# Side-chain preferences of a minibinder against a NUDIX domain-containing protein

An arginine on a loop, set just after a short stretch of proline and glycine, was the most distinctive residue of the binding site. The target was a NUDIX domain-containing protein from Actinomycetota, and the binder was a 64-residue minibinder with three helices. All structures and binding effects described here were computed, and none was measured.

Target sequence: MHDNTSLHQVMQFLKVHHPVDAREKDSLQQFLEVVPTLVDPCSEEADIRHVTVSAIVVSDEGDAVVLHLHKRLNMWLQPGGHIDVGEDIVAAALREAHEETGLPVRHEREGGVFVHLDVHPGPRGHTHFDVRFVVRAPKVTPTPGVGESPEVRWFSWDEAQAMADAGLIGALQATRSLLGMN

Starting binder sequence: MKVPIPDEAYKLADKVYDKLVELYHAGILTLDEALLKANAFYEAAKKKYGKEGAEQLYDAFYNQ

Predicted structure:
Amino acid sequence: MHDNTSLHQVMQFLKVHHPVDAREKDSLQQFLEVVPTLVDPCSEEADIRHVTVSAIVVSDEGDAVVLHLHKRLNMWLQPGGHIDVGEDIVAAALREAHEETGLPVRHEREGGVFVHLDVHPGPRGHTHFDVRFVVRAPKVTPTPGVGESPEVRWFSWDEAQAMADAGLIGALQATRSLLGMN
Amino acid sequence: MKVPIPDEAYKLADKVYDKLVELYHAGILTLDEALLKANAFYEAAKKKYGKEGAEQLYDAFYNQ
């Protein structure tokens, strides 16, 4: 049985984490109750309840965030996705951010900058236990990795918050507060 | 290998999923409510065409 080292560290931090709003408070309770019971918490194949990652991609100046458009859903979403077999969640956040934006994303510190979590229904009856990290990139034109990828753009904080769904709005608020960009 | 599924089933799945997206954007459903309803349709498709068939119907919508 292989523990994801970064997930273990996040789970320890969650014991003292202060949620940004009522939605994150409910999600935190579910993380603390459910994730420790999972045999392979990062595996979509092992359990329909599993950990996923997202990246809040913030410009180096802290004044903008990247979202990508899912055309069929007509929604601007943060980069993110499932954890690959054997992949650490901190590495997964960078991989997803880079794949979906083409930006030279980085974590600002070892172990990443955790900012938010959300438990929500995923497609096909799954439940995603999503862990959100802040990553940084220069504010250059995104070049998403595939020709059929959604549009990817920089938005101001106000623009991003106006477009955010309920599961993302808390992450944006927590990130602005962390960076002092209120 | 792909499971044989009638074109009418693809058209129905497309209609159902598009309607749920529409209701979300109209403020009638929350995102979570729309996803739960999409999952109910997925479960119905799974009963009719099996897991692989339900996956094919969802993927055809999602990856367009």
């Amino acid at each position: 049985m292989h523990d994801n080292t970064s997930l273990h560290q996040v789970m320890q931090f969650l014991k003292v984490h202060h949620p940004v709003d009522a939605r994150e408070k409910d999600s935190l309770q579910q993380f603390l109750e459910v994730v420790p019971t999972l045999v392979d918490p990062c595996s979509e194949e092992a359990d329909i309840r599993h950990v996923t990652v997202s990246a809040i991609v913030v410009s180096d100046e802290g004044d903008a965030v990247v979202l990508h458009l899912h055309k069929r859903l007509n929604m601007w979403l943060q980069p993110g996705g499932h954890i690959d077999v054997g992949e650490d969640i901190v590495a997964a956040a960078l991989r997803e951010a880079h794949e979906e934006t083409g930006l030279p994303v980085r974590h600002e510190r070892e172990g990443g900058v955790f900012v938010h979590l959300d438990v929500h229904p995923g497609p096909r009856g799954h439940t995603h236990f999503d862990v959100r990290f802040v990553v940084r990139a220069p504010k250059v034109t995104p070049t998403p990795g595939v020709g059929e990828s959604p549009e990817v753009r920089w938005f101001s904080w106000d623009e991003a918050q106006a477009m955010a769904d309920a599961g993302l709005i808390g992450a944006l608020q927590a990130t602005r507060s962390l960076l002092g960009m209120n | 290998m792909k499971v044989p599924i009638p074109d009418e089933a693809y058209k129905l799945a497309d209609k159902v999923y598009d309607k749920l997206v529409e209701l979300y954007h109209a403020g009638i459903l929350t995102l979570d409510e729309a996803l739960l309803k999409a999952n109910a349709f997925y479960e119905a498709a799974k009963k009719k065409y099996g897991k692989e068939g339900a996956e094919q119907l969802y993927d055809a919508f999602y990856n367009q």

In the starting model, that arginine, R124, was surrounded by binder residues N39, Y42, E55, Y58 and D59. Binder helix 2 also lay against the target's P121 and reached its R23, while helices 1 and 3 met a second target segment running from H70 to M75. Each round mutated the parent sequence, meaning the best binder up to that point, and was compared with it.

## Round 1: H25Q

H25Q, in helix 1, was expected to give a weaker binder. The histidine had hydrogen-bonded to the backbone of target residues L73 and N74 and rested against N74. The variant could not be placed on the target with confidence, so its contacts offered no explanation. H25 was retained.

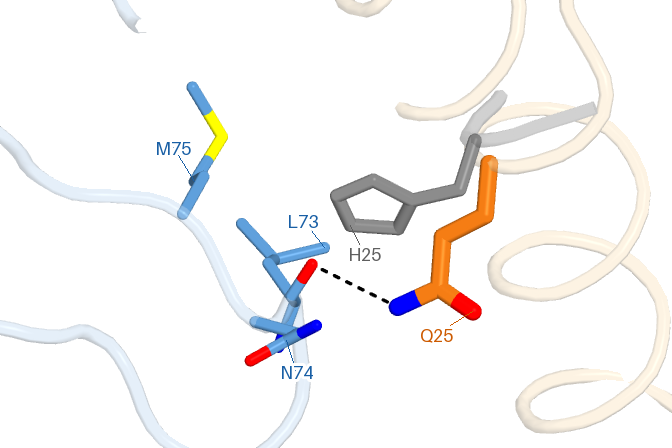
H25Q is shown with the old side chain in gray, the new one in orange, and target residues L73, N74 and M75 in blue. Each close-up shows one of several predicted models, with close polar atoms joined by dashes; the description keeps to bonds found in a majority of the models.

## Round 2: F61D

With F61D in helix 3, the design was predicted to be a weaker binder and was set aside. F61 had lain against the target's R72 and hydrogen-bonded to it through its own backbone. Aspartate can pair with arginine, but no reliable bound arrangement emerged. Loss of the aromatic surface was a possible cause.

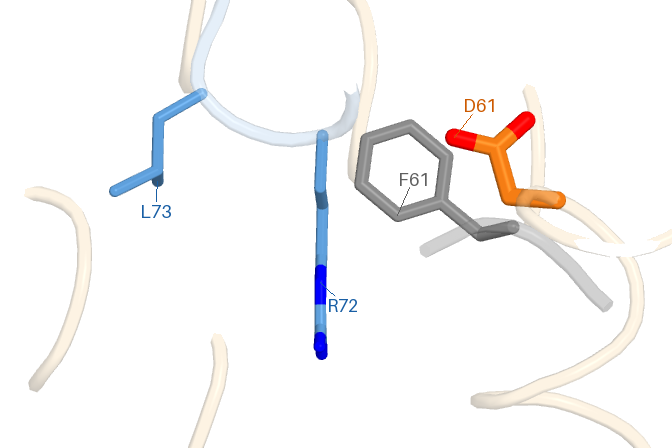
F61D is shown beside target residues R72 and L73.

## Round 3: L35F

The helix 2 mutation L35F was expected to make a far stronger binder. Leucine had touched only the target's P121, whereas phenylalanine extended across P121, G122 and P123. Proline rings and the exposed backbone of glycine make a good seat for a flat aromatic ring, which probably explained the gain. This variant became the parent sequence.

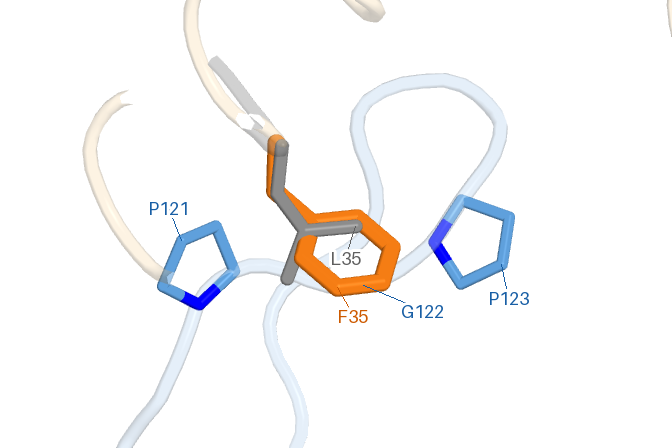
L35F is shown with target residues P121, G122 and P123.

## Round 4: Y24R

A weaker binder was predicted for Y24R, in helix 1. Arginine still lay against the target's M75, as tyrosine had, and binder residues L31 and F35 gained contact with target L73. However, the binder lost the salt bridge from D14 to R72, the hydrogen bond from H25 to the N74 backbone, and the contact of L31 with D165. A charged side chain beside methionine may have shifted this part of the interface. Y24 was kept.

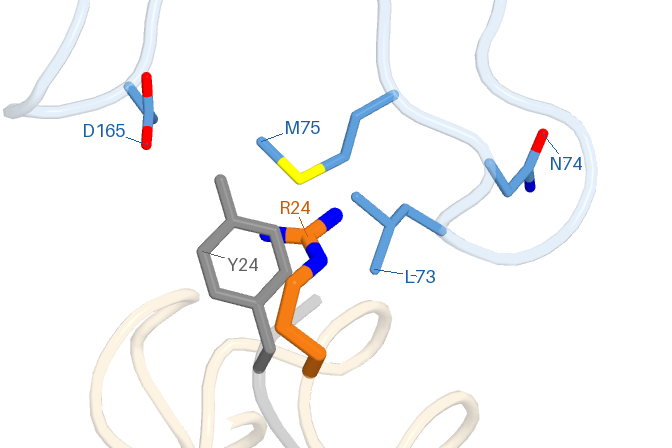
Y24R is shown near target residues L73, N74, M75 and D165.

## Round 5: H25Q and Q64A

Combining H25Q with the C-terminal mutation Q64A was expected to yield a weaker binder. Q25 kept the hydrogen bonds to the target's L73 and N74 backbone but lacked histidine's packing against N74. A64 gave up glutamine's hydrogen bond to target R72 and only grazed that residue, and binder Y62 lost a hydrogen bond to H70. Round 1 suggested that H25Q contributed, but the share of Q64A was unresolved. Neither was carried forward.

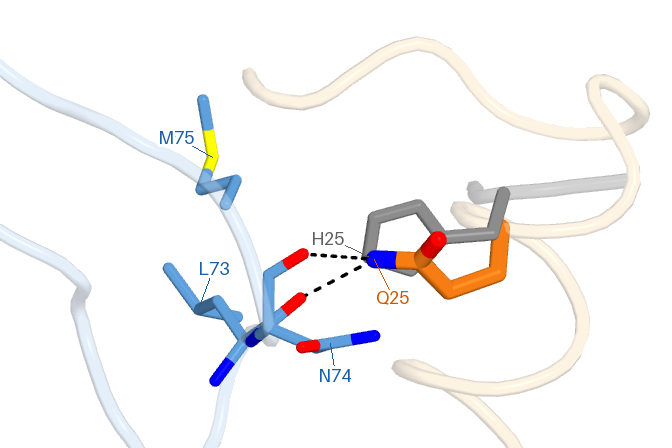
H25Q is shown beside target residues L73, N74 and M75.

## Round 6: F61W

The F61W variant was expected to be a stronger binder, and it became the parent sequence. Tryptophan preserved both the backbone hydrogen bond and the packing with target R72. Binder Y62 gained contact with R72 and F35 with L73, although D14 lost its salt bridge to R72 and Q64 its hydrogen bond and packing there. The larger, electron-rich indole may have offered the arginine a better surface, a reading consistent with the result for aspartate in round 2.

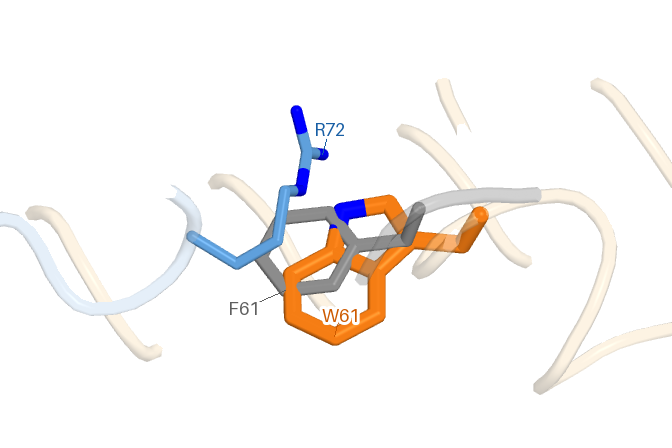
F61W is shown with target residue R72.

## Round 7: Y58A

Y58A, in helix 3, left predicted binding about the same. Tyrosine had covered the target's P123 and R124, while alanine hardly reached R124. Binder Y62 moved from H70 and R72 onto P123, and Q64 regained contact with R72, which may have offset the loss. The ring at position 58 appeared dispensable, but the parent sequence stayed as it was.

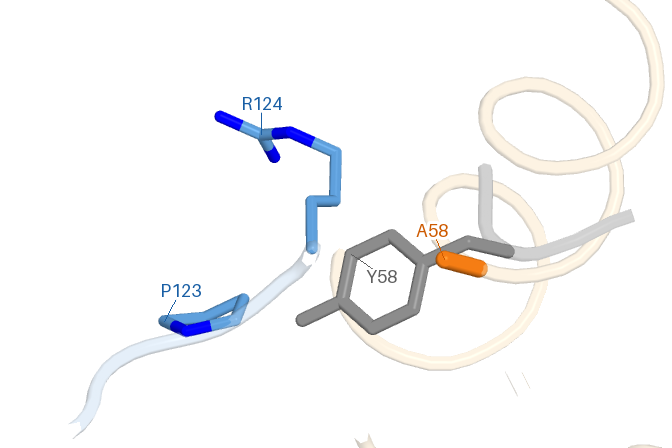
Y58A is shown beside target residues P123 and R124.

## Round 8: D18L and D59L

The double mutant D18L and D59L was expected to be neither a stronger nor a weaker binder. In helix 1, D18 had formed a salt bridge with target R72, while D59 in helix 3 only brushed R124 in this parent sequence. Neither leucine held a lasting contact with the target. Exposed salt bridges often contribute little because water competes for both charges, which may have applied here. The mutations were not adopted.

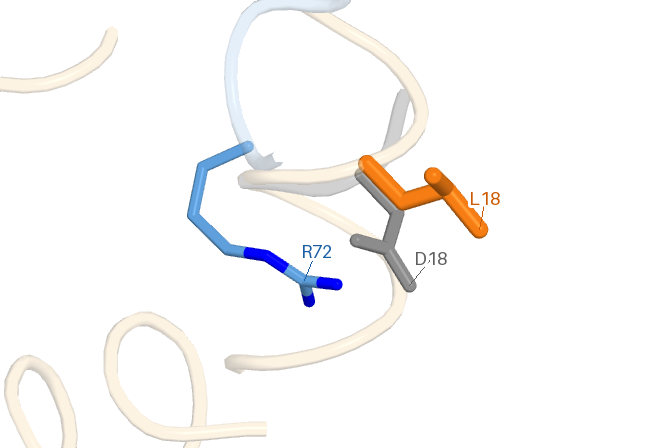
D18L is shown with target residue R72.

## Round 9: E55D and Y58L

Together, E55D and Y58L in helix 3 were predicted to produce a stronger binder. E55 had been only marginally in contact with target R124 in the parent sequence, whereas the shorter aspartate formed a salt bridge with it. L58 stayed against R124 but no longer covered P123, and binder F35 lost its contact with L73. A better-placed charge beside a smaller neighbor was a plausible explanation, though neither mutation was tested alone. Both entered the parent sequence.

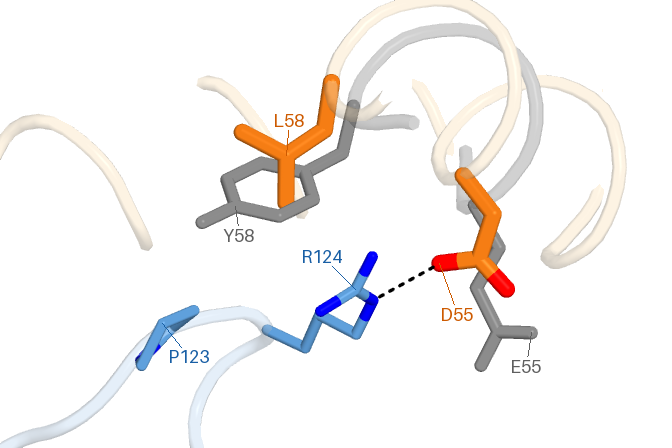
E55D and Y58L are shown with target residues P123 and R124.

## Round 10: L31Y and Q64R

L31Y in helix 2, paired with Q64R, was expected to make a weaker binder. Tyrosine kept leucine's contact with target M75 but lost that with D165. R64 gained a backbone hydrogen bond to target K71, yet put a positive charge close to R72, which glutamine had scarcely touched. Repulsion, a poorer fit at position 31, or both could have been responsible. The pair was discarded.

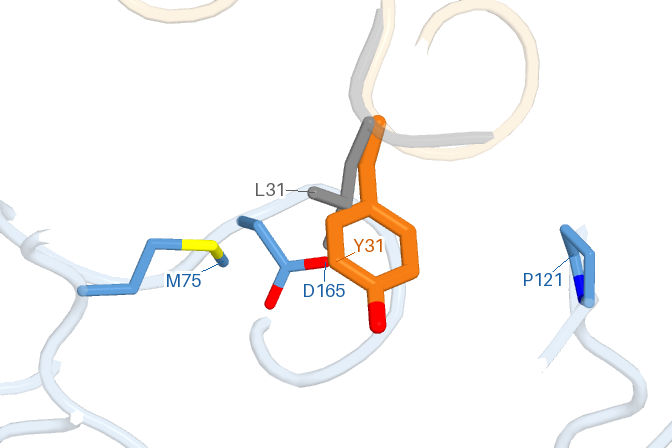
L31Y is shown among target residues M75, P121 and D165.

## Round 11: F35K

A far weaker binder was expected from F35K. Lysine touched the target's P121 and hydrogen-bonded to its backbone, but the contacts with G122 and P123 disappeared. A flexible, charged chain apparently could not replace a ring over this largely nonpolar surface, even with an added hydrogen bond. F35 remained in place.

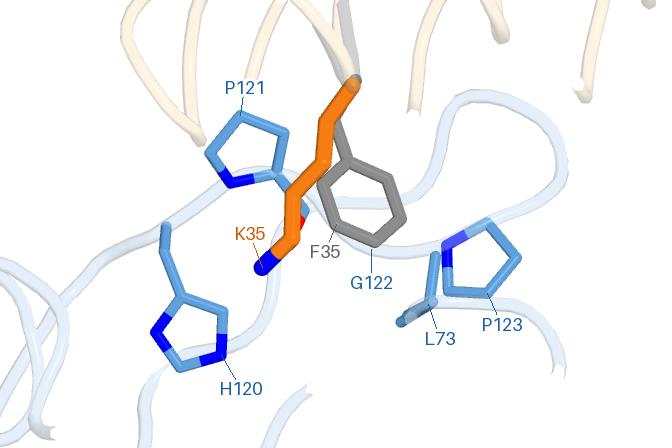
F35K is shown with target residues L73 and H120 through P123.

## Round 12: L58D

The L58D variant was predicted to be a weaker binder and was not kept. Leucine had rested on target R124, whereas aspartate only skimmed P123 and R124. Elsewhere the binder gained packing from F35 to L73, D55 to R124 and Q64 to R72, while Y62 left R72. Since alanine had been tolerated here in an earlier parent sequence, lost packing seemed an incomplete explanation. Another negative charge beside the binder's D55 and D59 may have been the greater cost.

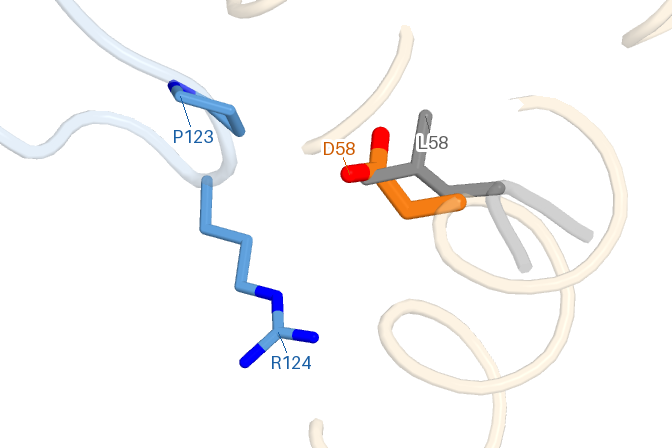
L58D is shown near target residues P123 and R124.

## Round 13: D32Q

D32Q, in helix 2, was expected to give a far weaker binder. Aspartate had formed a salt bridge with the target's R23 and lain against P121, while neutral glutamine retained only a faint contact with P121. Binder residues Y24 and L31 both lost M75, and L31 also lost D165. New contacts from L31 to P121, Y62 to L73 and Q64 to R72 did not compensate. The charge pair probably helped to position this side of the binder, and D32 was retained.

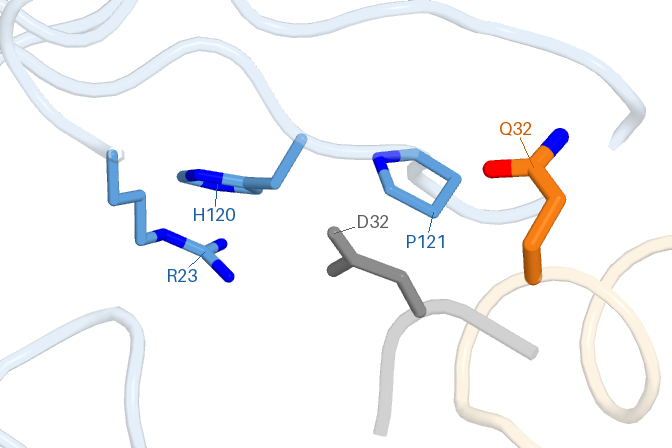
D32Q is shown with target residues R23, H120 and P121.

## Round 14: D32A and Y42F

With D32A and Y42F, both in helix 2, the prediction was for a far weaker binder. Alanine lost the interactions with target R23 and P121, whereas phenylalanine lay against R124 as tyrosine had. Binder L31 came away from M75 and D165, and L36 from P121, although Y62 and Q64 gained contacts around the target's H70 to L73 segment. Round 13 pointed to the missing aspartate as the likelier cause, but Y42F was not isolated. Neither mutation was kept.

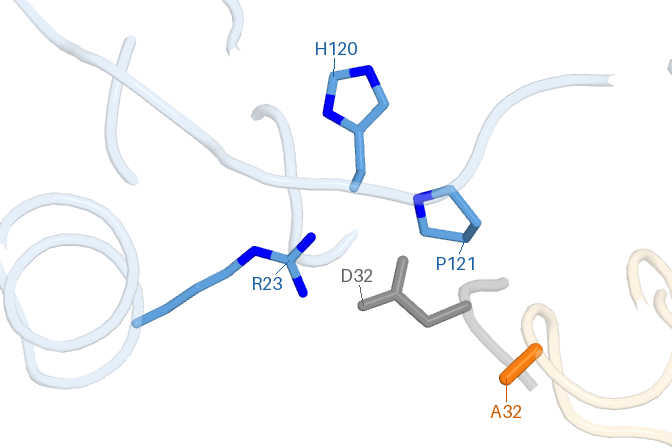
D32A is shown beside target residues R23, H120 and P121.

## Round 15: F35N

The F35N variant was expected to be a far weaker binder, leaving the parent sequence unchanged. Asparagine reached the target's P121 but not G122 or P123, and binder Y62 lost contact with R72. Leucine, lysine and asparagine had all covered less of this stretch than phenylalanine, supporting the inference that a broad aromatic face suited it.

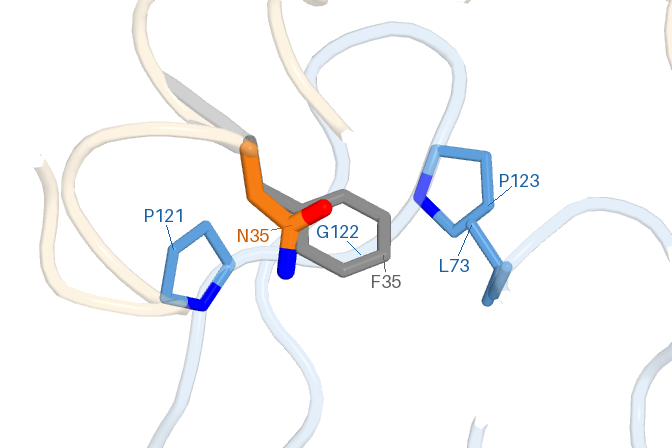
F35N is shown with target residues L73, P121, G122 and P123.

## Round 16: K46E

K46E, in helix 2, was expected to bind about as well as the parent sequence. Neither lysine nor glutamate made a persistent contact with the target, which probably explained why reversing the charge mattered so little. The mutation was not carried forward.

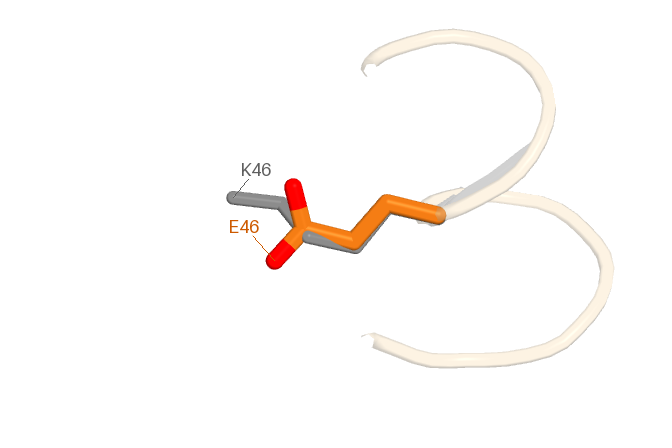
K46E is shown with no target residue close enough to be drawn.

## The final design

The best design overall was that of round 9, carrying L35F, E55D, Y58L and F61W. It was expected to be a far stronger binder than the starting sequence, and its interface was modelled with confidence.

Final binder sequence: MKVPIPDEAYKLADKVYDKLVELYHAGILTLDEAFLKANAFYEAAKKKYGKEGADQLLDAWYNQ

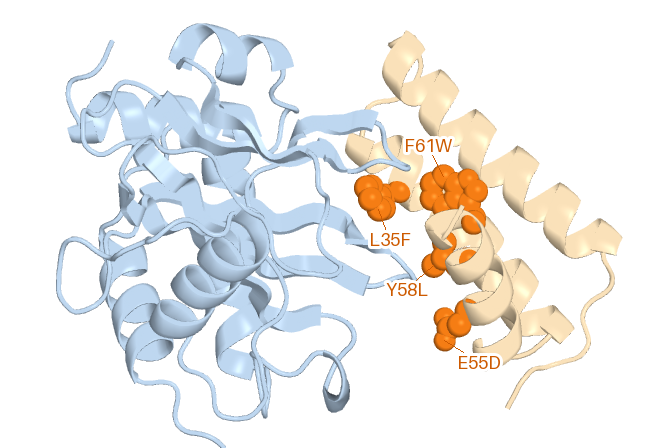
The whole final complex is shown with the target in pale blue, the binder in pale orange, and the side chains that differ from the start as orange spheres.

## What the target wants from a binder

The predictions most clearly favored two features of binder helix 2: phenylalanine at position 35, spanning the target's P121 to P123, and aspartate at position 32, paired with R23. Polar or charged replacements at 35 and neutral ones at 32 accompanied the largest predicted losses.

At the target's R72, the predictions favored a large aromatic residue at binder position 61, with tryptophan ahead of phenylalanine. At R124, they favored aspartate at 55 combined with leucine at 58. Along the target's L73 to M75, histidine at 25 was preferred to glutamine, and tyrosine at 24 to arginine. Binder N39 hydrogen-bonded to the backbone of G122, R124 and G125, but was never varied.

The predictions also argued against aspartate at binder positions 58 or 61, and against combining tyrosine at 31 with arginine at 64, next to the target's R72. Reversing the charge at 46, or removing those at 18 and 59 together, made little computed difference. The favored binder thus offered aromatic faces to the proline-rich stretch and R72, and placed acidic side chains where they could pair with R23 and R124.